The target was the transcriptional repressor DicA from Planctomycetota, or possibly one domain of it.

Target sequence: MPNIQQILKEEISRLARKEIKAQMSGTVKQVALYRKEIVALKREVAGLQRQIASLEKSNKRMSTAKVETAADGQAAMKGISGKRIASKRKALEISAADFAKLVGASMQSVYFWEQGRTKPRNAQLVKLHEIMGIGKREANRRLEEIG

Its binding site had two parts. A long helix offered a hydrophobic stripe running through Val31, Ile38, Leu41, Val45, Leu48 and Ile52, while a second surface extended from Arg89 to Arg117. The binder was an 89-residue miniprotein whose first helix lay against that second surface, whose third followed the stripe, and whose second reached both.

Starting binder: GRVSERERERERERERKMIQEDLDALEEEFASLERSFDEGSESKLDIAKKALSYFNIVAIIAESADEENLKRAAKMLKDLKDFIKKVLQ

Backbone model:
Amino acid sequence: MPNIQQILKEEISRLARKEIKAQMSGTVKQVALYRKEIVALKREVAGLQRQIASLEKSNKRMSTAKVETAADGQAAMKGISGKRIASKRKALEISAADFAKLVGASMQSVYFWEQGRTKPRNAQLVKLHEIMGIGKREANRRLEEIG
Amino acid sequence: GRVSERERERERERERKMIQEDLDALEEEFASLERSFDEGSESKLDIAKKALSYFNIVAIIAESADEENLKRAAKMLKDLKDFIKKVLQ
Repeated sequence: MPNIQQILKEEISRLARKEIKAQMSGTVKQVALYRKEIVALKREVAGLQRQIASLEKSNKRMSTAKVETAADGQAAMKGISGKRIASKRKALEISAADFAKLVGASMQSVYFWEQGRTKPRNAQLVKLHEIMGIGKREANRRLEEIG
Repeated sequence: GRVSERERERERERERKMIQEDLDALEEEFASLERSFDEGSESKLDIAKKALSYFNIVAIIAESADEENLKRAAKMLKDLKDFIKKVLQ
């Protein structure tokens, strides 16, 4: 027959497990609320983005002339997929900020490349191909030199 | 399985840390951009474009963030949105 102390230990354990489960449910709800808030913020900013694009377009009409066909015409160098860039950065175990330093690009470029929103230009592809060939120790050594 | 729960937890911890480093860098960039706005040292259009870019990056980071980093990201997104509105005013 279990004694009173053993019964109390079992009940304390049961109550503790019940409380942990309740706290985990609260965390899931809180995450859902943040994600809903972020969706709403994205919608607000989409309107602001259209304003910015309109202002930028208006300014460019004054100074427009030439432009960019040359960037597309230089597609002879093999591109690197966003997934391959993300996989390499994960293998190096560094942040996008640090990866950007190695490539000589902005953190924005690294995130947009990984998402497939933009493609690296030929000058950046040269550095990216070089970085594809280095390991974690060499990457960290270079980052310390940059500072 | 082939990969232990400890190894999966170590991987999640490394990803969490890398996200924290990116958020730290973005907070510094945002603070610098706010100073540029207050000083009038940069055009409002350029400031708004940079702030929009930071917003988009934080939104991407939020897609894979855990609760702690997600809370940070949500706050940064709100502050960036308010800042863009202020700059475009």

All structures and binding effects described here were computed, and none was measured. Each design made one substitution in the working design, the best binder up to that point, and was compared with it.

## Design 1

Carrying leucine 70 to isoleucine, the binder was predicted to bind like the working design. This third-helix residue kept its contacts with the target's Val31, Tyr34 and Arg35 and also reached Ile38. Either hydrophobic shape apparently served, and leucine stayed.

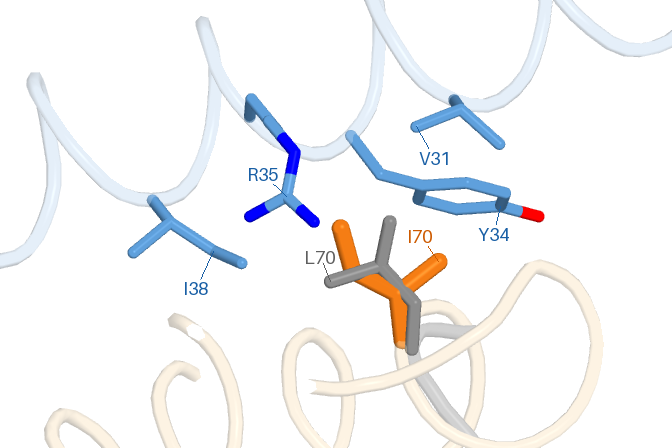
Leucine 70 to isoleucine beside Val31, Tyr34, Arg35 and Ile38, with the old side chain gray, the new one orange and target residues blue. Throughout, dashed lines are the polar contacts of just the one model drawn; only those that persist from model to model count as bonds in the text.

## Design 2

With alanine 59 to valine, in the second helix, predicted performance was unchanged. Valine rested against the target's Lys42, which alanine had only grazed. Elsewhere, binder Leu45 reached target Asn59, and binder Glu15 lost its salt bridge to Lys90. Alanine was retained.

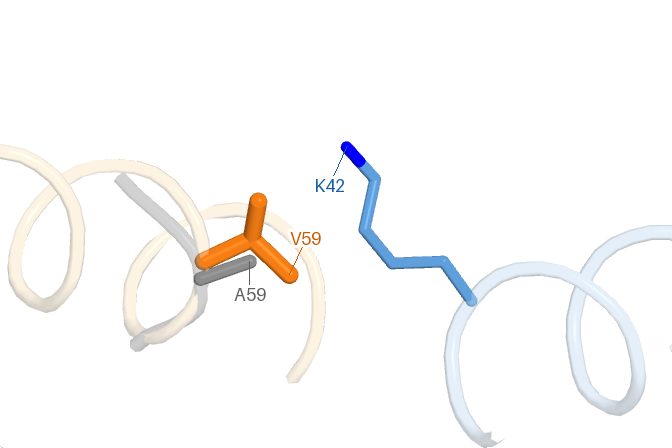
Alanine 59 to valine beside the target's Lys42.

## Design 3

The prediction for leucine 45 to glutamate was no change in binding. Leucine, in the second helix, had touched the target's Leu55 and Glu56. Glutamate gave up Leu55 and brought like charge near Glu56, but a new hydrogen bond to Asn59 may have compensated. It was not adopted.

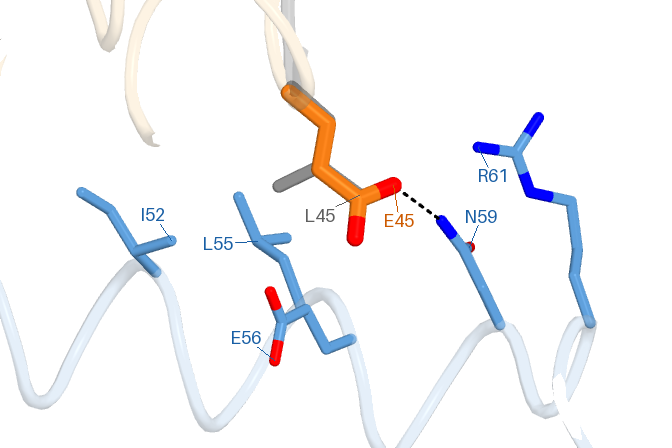
Leucine 45 to glutamate near the target's Leu55, Glu56 and Asn59.

## Design 4

For asparagine 56 to aspartate, modelled association was favored over the working design. Asparagine, in the second helix, had only brushed the target's Phe112. Aspartate settled against that ring and formed a salt bridge with Arg117, while binder Ile57 also reached Phe112. The new charge pair probably explained the gain, despite loss of the bridge from binder Glu15 to Lys90. This became the working design.

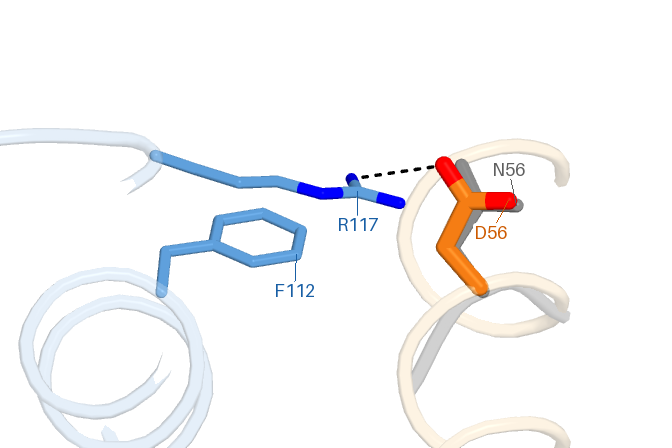
Asparagine 56 to aspartate with the target's Phe112 and Arg117.

## Design 5

In the glutamate 67 to proline variant, predicted recognition was intact. Proline lost a hydrogen bond to the target's Thr27 but still lay against Thr27 and Val31. The position, at the start of the third helix, was one where proline is often tolerated. Glutamate stayed.

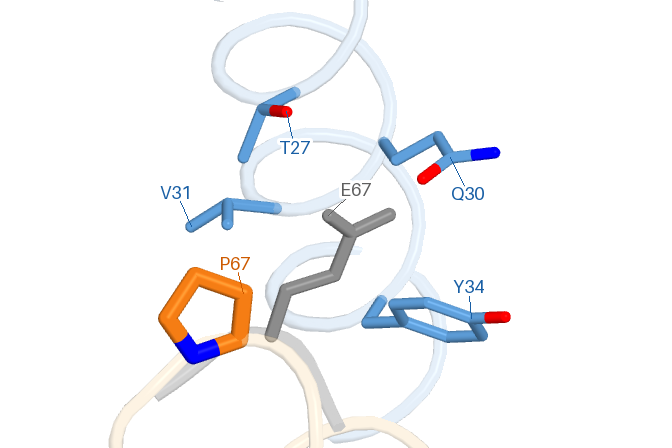
Glutamate 67 to proline near the target's Thr27, Gln30 and Val31.

## Design 6

Carrying leucine 45 to tyrosine, the binder was expected to bind as well as the working design. The ring met the same target residues as leucine, Leu55, Glu56 and Asn59, while binder Lys49 lost its salt bridge to Glu56. The extra bulk was not carried forward.

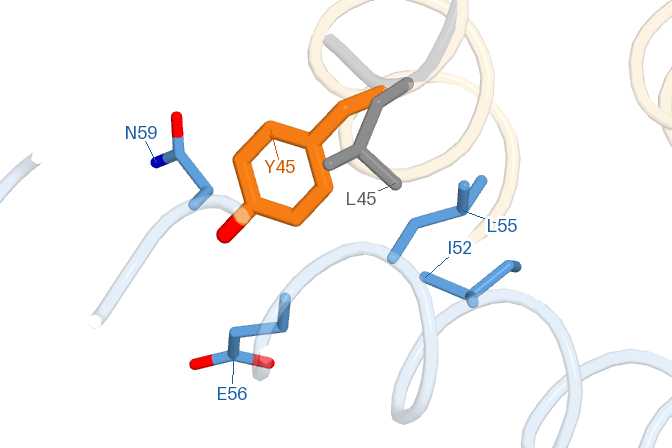
Leucine 45 to tyrosine beside the target's Leu55, Glu56 and Asn59.

## Design 7

With lysine 17 to arginine, computed performance matched the working design. Neither side chain at this first-helix position made lasting contact with the target, so exchanging one positive charge for another had little to alter. Lysine remained.

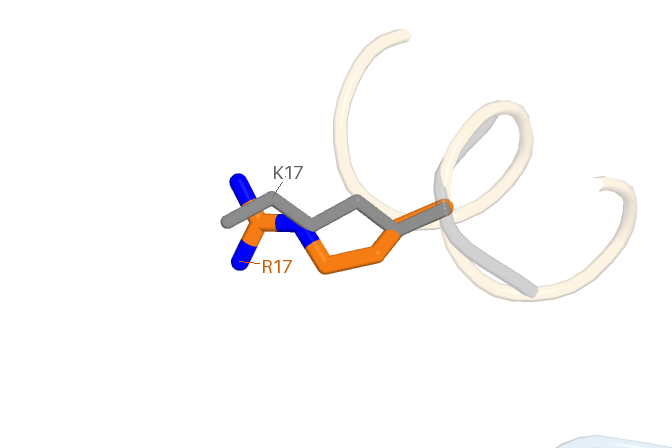
Lysine 17 to arginine, with no target residue close enough to be drawn.

## Design 8

The prediction for alanine 25 to glutamate was unchanged binding. Both residues leaned from the first helix onto the target's Met107, and the added charge found no partner. Alanine was kept.

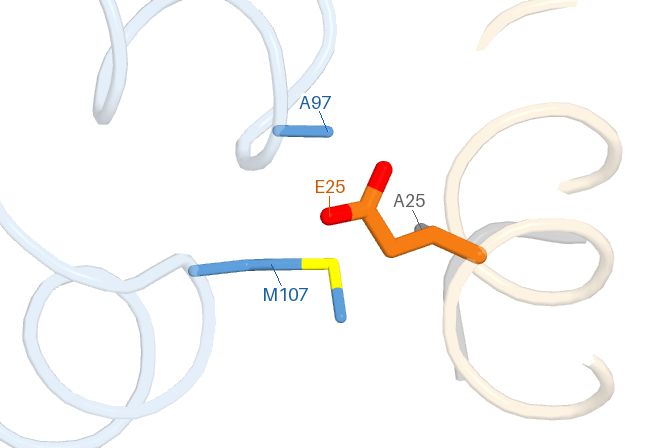
Alanine 25 to glutamate near the target's Ala97 and Met107.

## Design 9

For arginine 14 to glutamine, modelled association was on par with the working design. This first-helix residue still touched the target's Glu93 but no longer formed a salt bridge with it, suggesting that the pair contributed little. Arginine stayed.

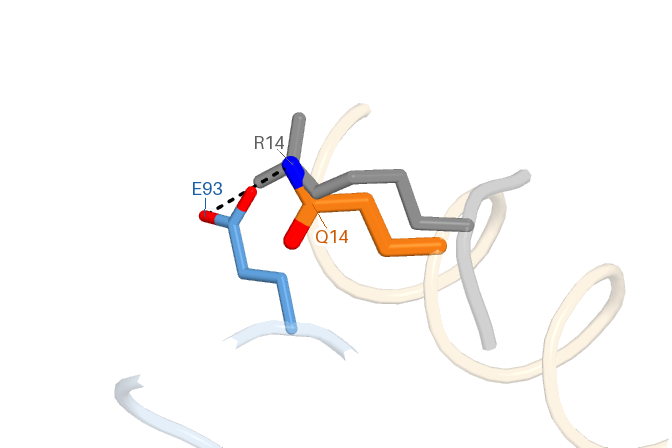
Arginine 14 to glutamine beside the target's Glu93.

## Design 10

In the isoleucine 84 to serine variant, predicted recognition held steady. Serine, late in the third helix, nearly lost isoleucine's contact with the target's Leu48. New contacts from binder Leu45 and Lys49 to Ile52, and from binder Leu52 to Val45, may have offset this. Isoleucine was retained.

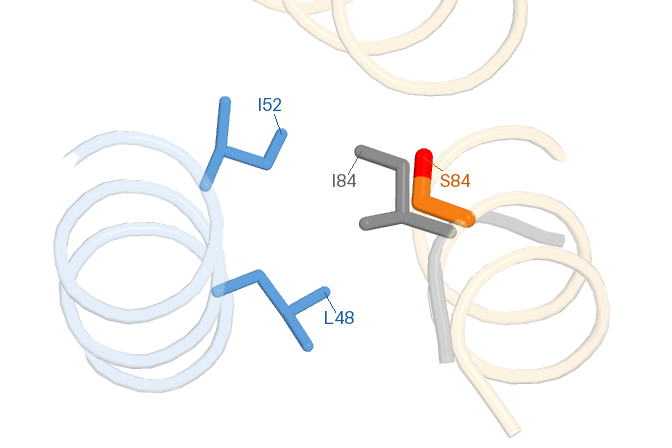
Isoleucine 84 to serine near the target's Leu48 and Ile52.

## Design 11

Carrying serine 53 to aspartate, the binder was predicted to bind better than the working design. Aspartate kept serine's contact with the target's Phe112 and added a salt bridge to Arg117. One helical turn from binder Asp56, it plausibly strengthened the acidic patch facing that arginine. This became the working design.

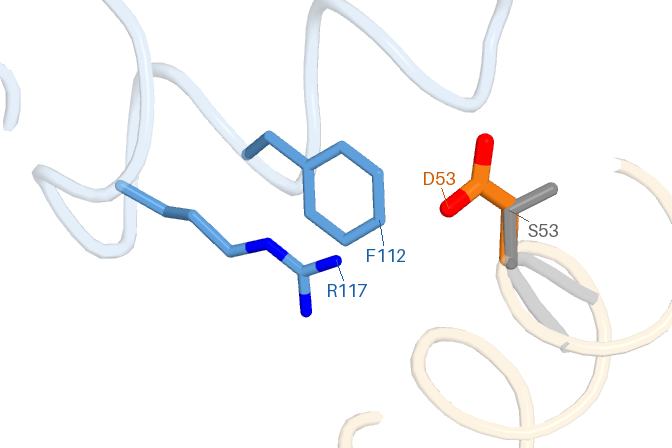
Serine 53 to aspartate with the target's Phe112 and Arg117.

## Design 12

With isoleucine 57 to tyrosine, the binder fell far below the working design in predicted binding. Isoleucine, in the second helix, had nestled among the target's Gln108, Tyr111 and Phe112, whereas tyrosine met Met107 and Tyr111. Binder Tyr54 gained a hydrogen bond to Gln108, but Asp22 lost its hydrogen bond and packing with Tyr111, and Glu21 left the target's Ser95. The ring was probably too large, disturbing the first helix's contacts as well as its own. Isoleucine stayed.

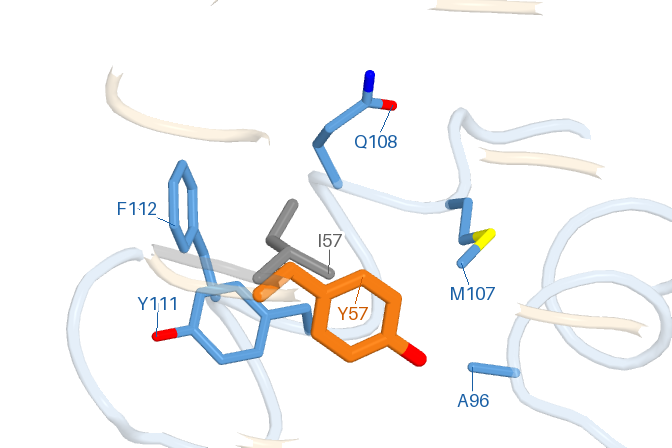
Isoleucine 57 to tyrosine among the target's Met107, Gln108, Tyr111 and Phe112.

## Design 13

The prediction for serine 64 to lysine was neither gain nor loss in binding. Serine, at the end of the second helix, had no persistent target contact. Lysine put positive charge near the target's Arg89 without evident cost, perhaps because its flexible tip could remain solvated. It was not adopted.

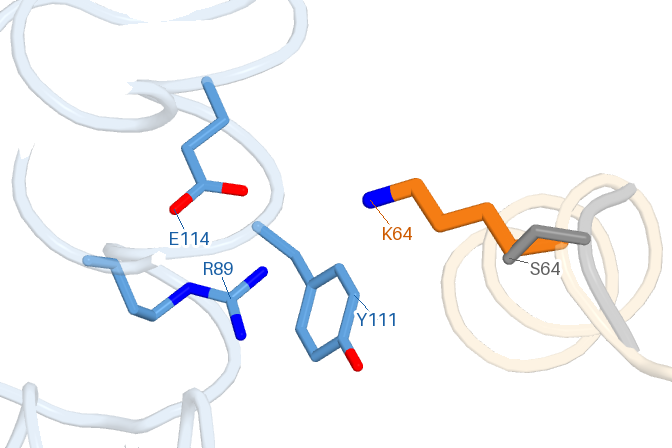
Serine 64 to lysine near the target's Arg89, Tyr111 and Glu114.

## Design 14

For isoleucine 84 to methionine, computed association equalled that of the working design. Methionine exchanged the target's Leu48 for Val45 along the same stripe. Together with the serine result, this suggested a permissive position. Isoleucine remained.

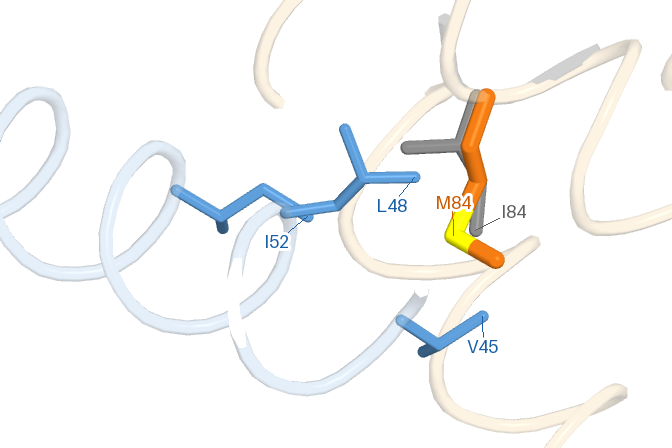
Isoleucine 84 to methionine beside the target's Val45, Leu48 and Ile52.

## Design 15

In the leucine 45 to alanine variant, predicted recognition was preserved. Contact moved from the target's Glu56 to Leu55 and Asn59, and binder Lys49 lost its bridge to Glu56. Small, acidic and aromatic residues had now all been tolerated here, implying that little depended on this side chain. Leucine was kept.

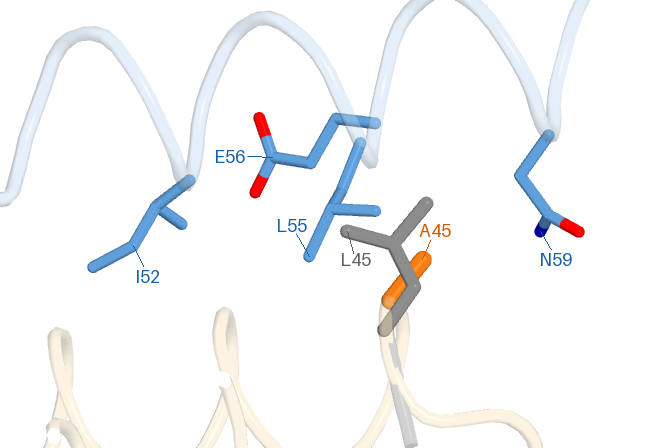
Leucine 45 to alanine near the target's Leu55, Glu56 and Asn59.

## Design 16

Carrying leucine 77 to lysine, the binder was predicted to bind worse than the working design. Lysine kept leucine's contact with the target's Ile38 and also reached Leu41, but it placed a charge on the hydrophobic stripe with no acidic target partner. The cost of shedding water there probably outweighed the added contact. Leucine stayed.

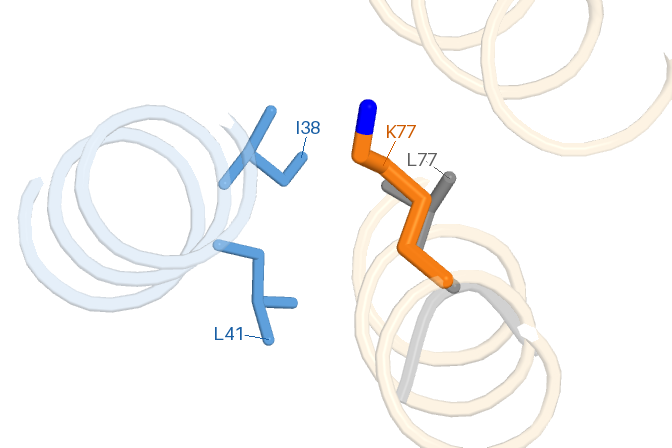
Leucine 77 to lysine against the target's Ile38 and Leu41.

## Design 17

With lysine 71 to serine, modelled performance was level with the working design. Lysine had lain against the target's Tyr34. Serine kept that contact and added a hydrogen bond, and binder Ala74 also reached the ring. These additions brought no evident benefit, and lysine was retained.

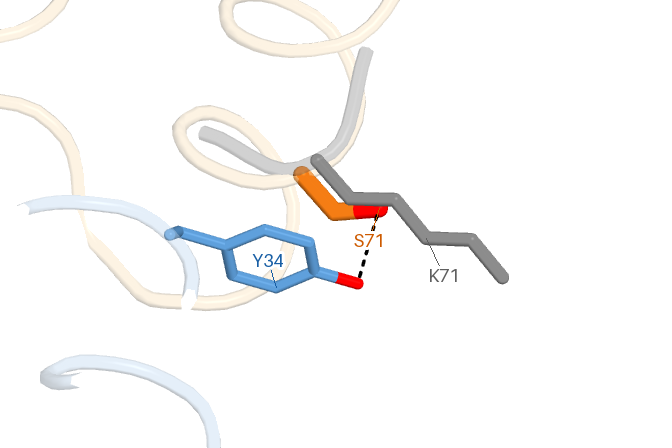
Lysine 71 to serine beside the target's Tyr34.

## Design 18

The prediction for isoleucine 57 to valine was a gain in binding. Valine, one carbon smaller, kept contact with the target's Gln108, Tyr111 and Phe112. Binder Glu29 gained a hydrogen bond to Gln108, and Asp56 packed against Arg117. As the tyrosine result also suggested, space seemed tight, and a smaller residue may have let its neighbors settle closer. Valine was carried forward.

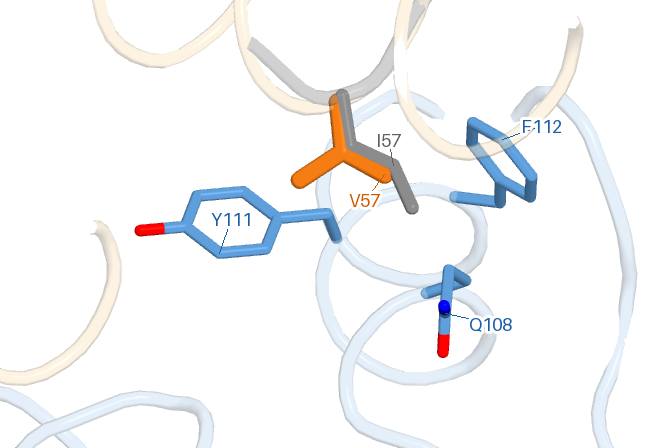
Isoleucine 57 to valine among the target's Gln108, Tyr111 and Phe112.

## What the target asked of a binder

The best design combined asparagine 56 to aspartate, serine 53 to aspartate and isoleucine 57 to valine. It was predicted to bind far better than the starting binder, with a confidently modelled interface.

Final binder: GRVSERERERERERERKMIQEDLDALEEEFASLERSFDEGSESKLDIAKKALDYFDVVAIIAESADEENLKRAAKMLKDLKDFIKKVLQ

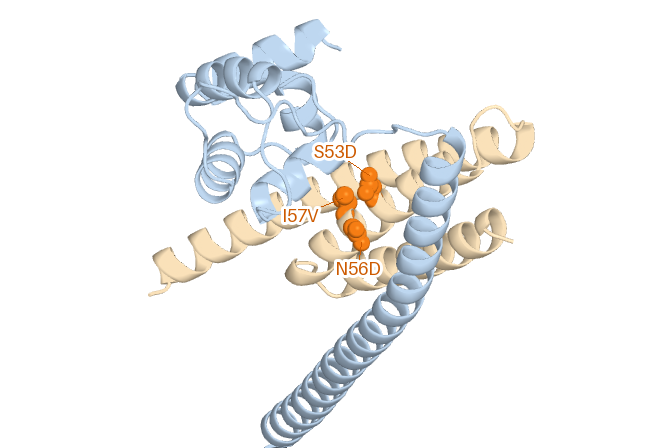
The final complex, with the target pale blue, the binder pale orange and the side chains that differ from the start as orange spheres.

The predictions favored acidic residues at binder positions 53 and 56, beside the target's Phe112 and Arg117, although only Asp56 kept its salt bridge in the final model. At position 57 they favored a small, branched hydrophobic residue. Around it, binder Ile60 and Ile61 covered the target's Tyr111, and Asp22 hydrogen-bonded to that tyrosine and to the backbone of Ala96 and Ala97. Along the long helix, binder Leu52, Phe55, Leu70, Leu77 and Leu88 supplied hydrophobic cover. Of these surrounding residues, only Leu70 and Leu77 were varied, so the importance of the others was inferred from structure alone.

Binder positions 14, 17, 25, 45, 59, 64, 67, 71 and 84 accepted the substitutions tried without predicted benefit, even where contacts were added. The predictions favored keeping position 77 hydrophobic and position 57 compact, avoiding an unpaired charge against the target's Ile38 and Leu41 or a bulky ring beside its Tyr111.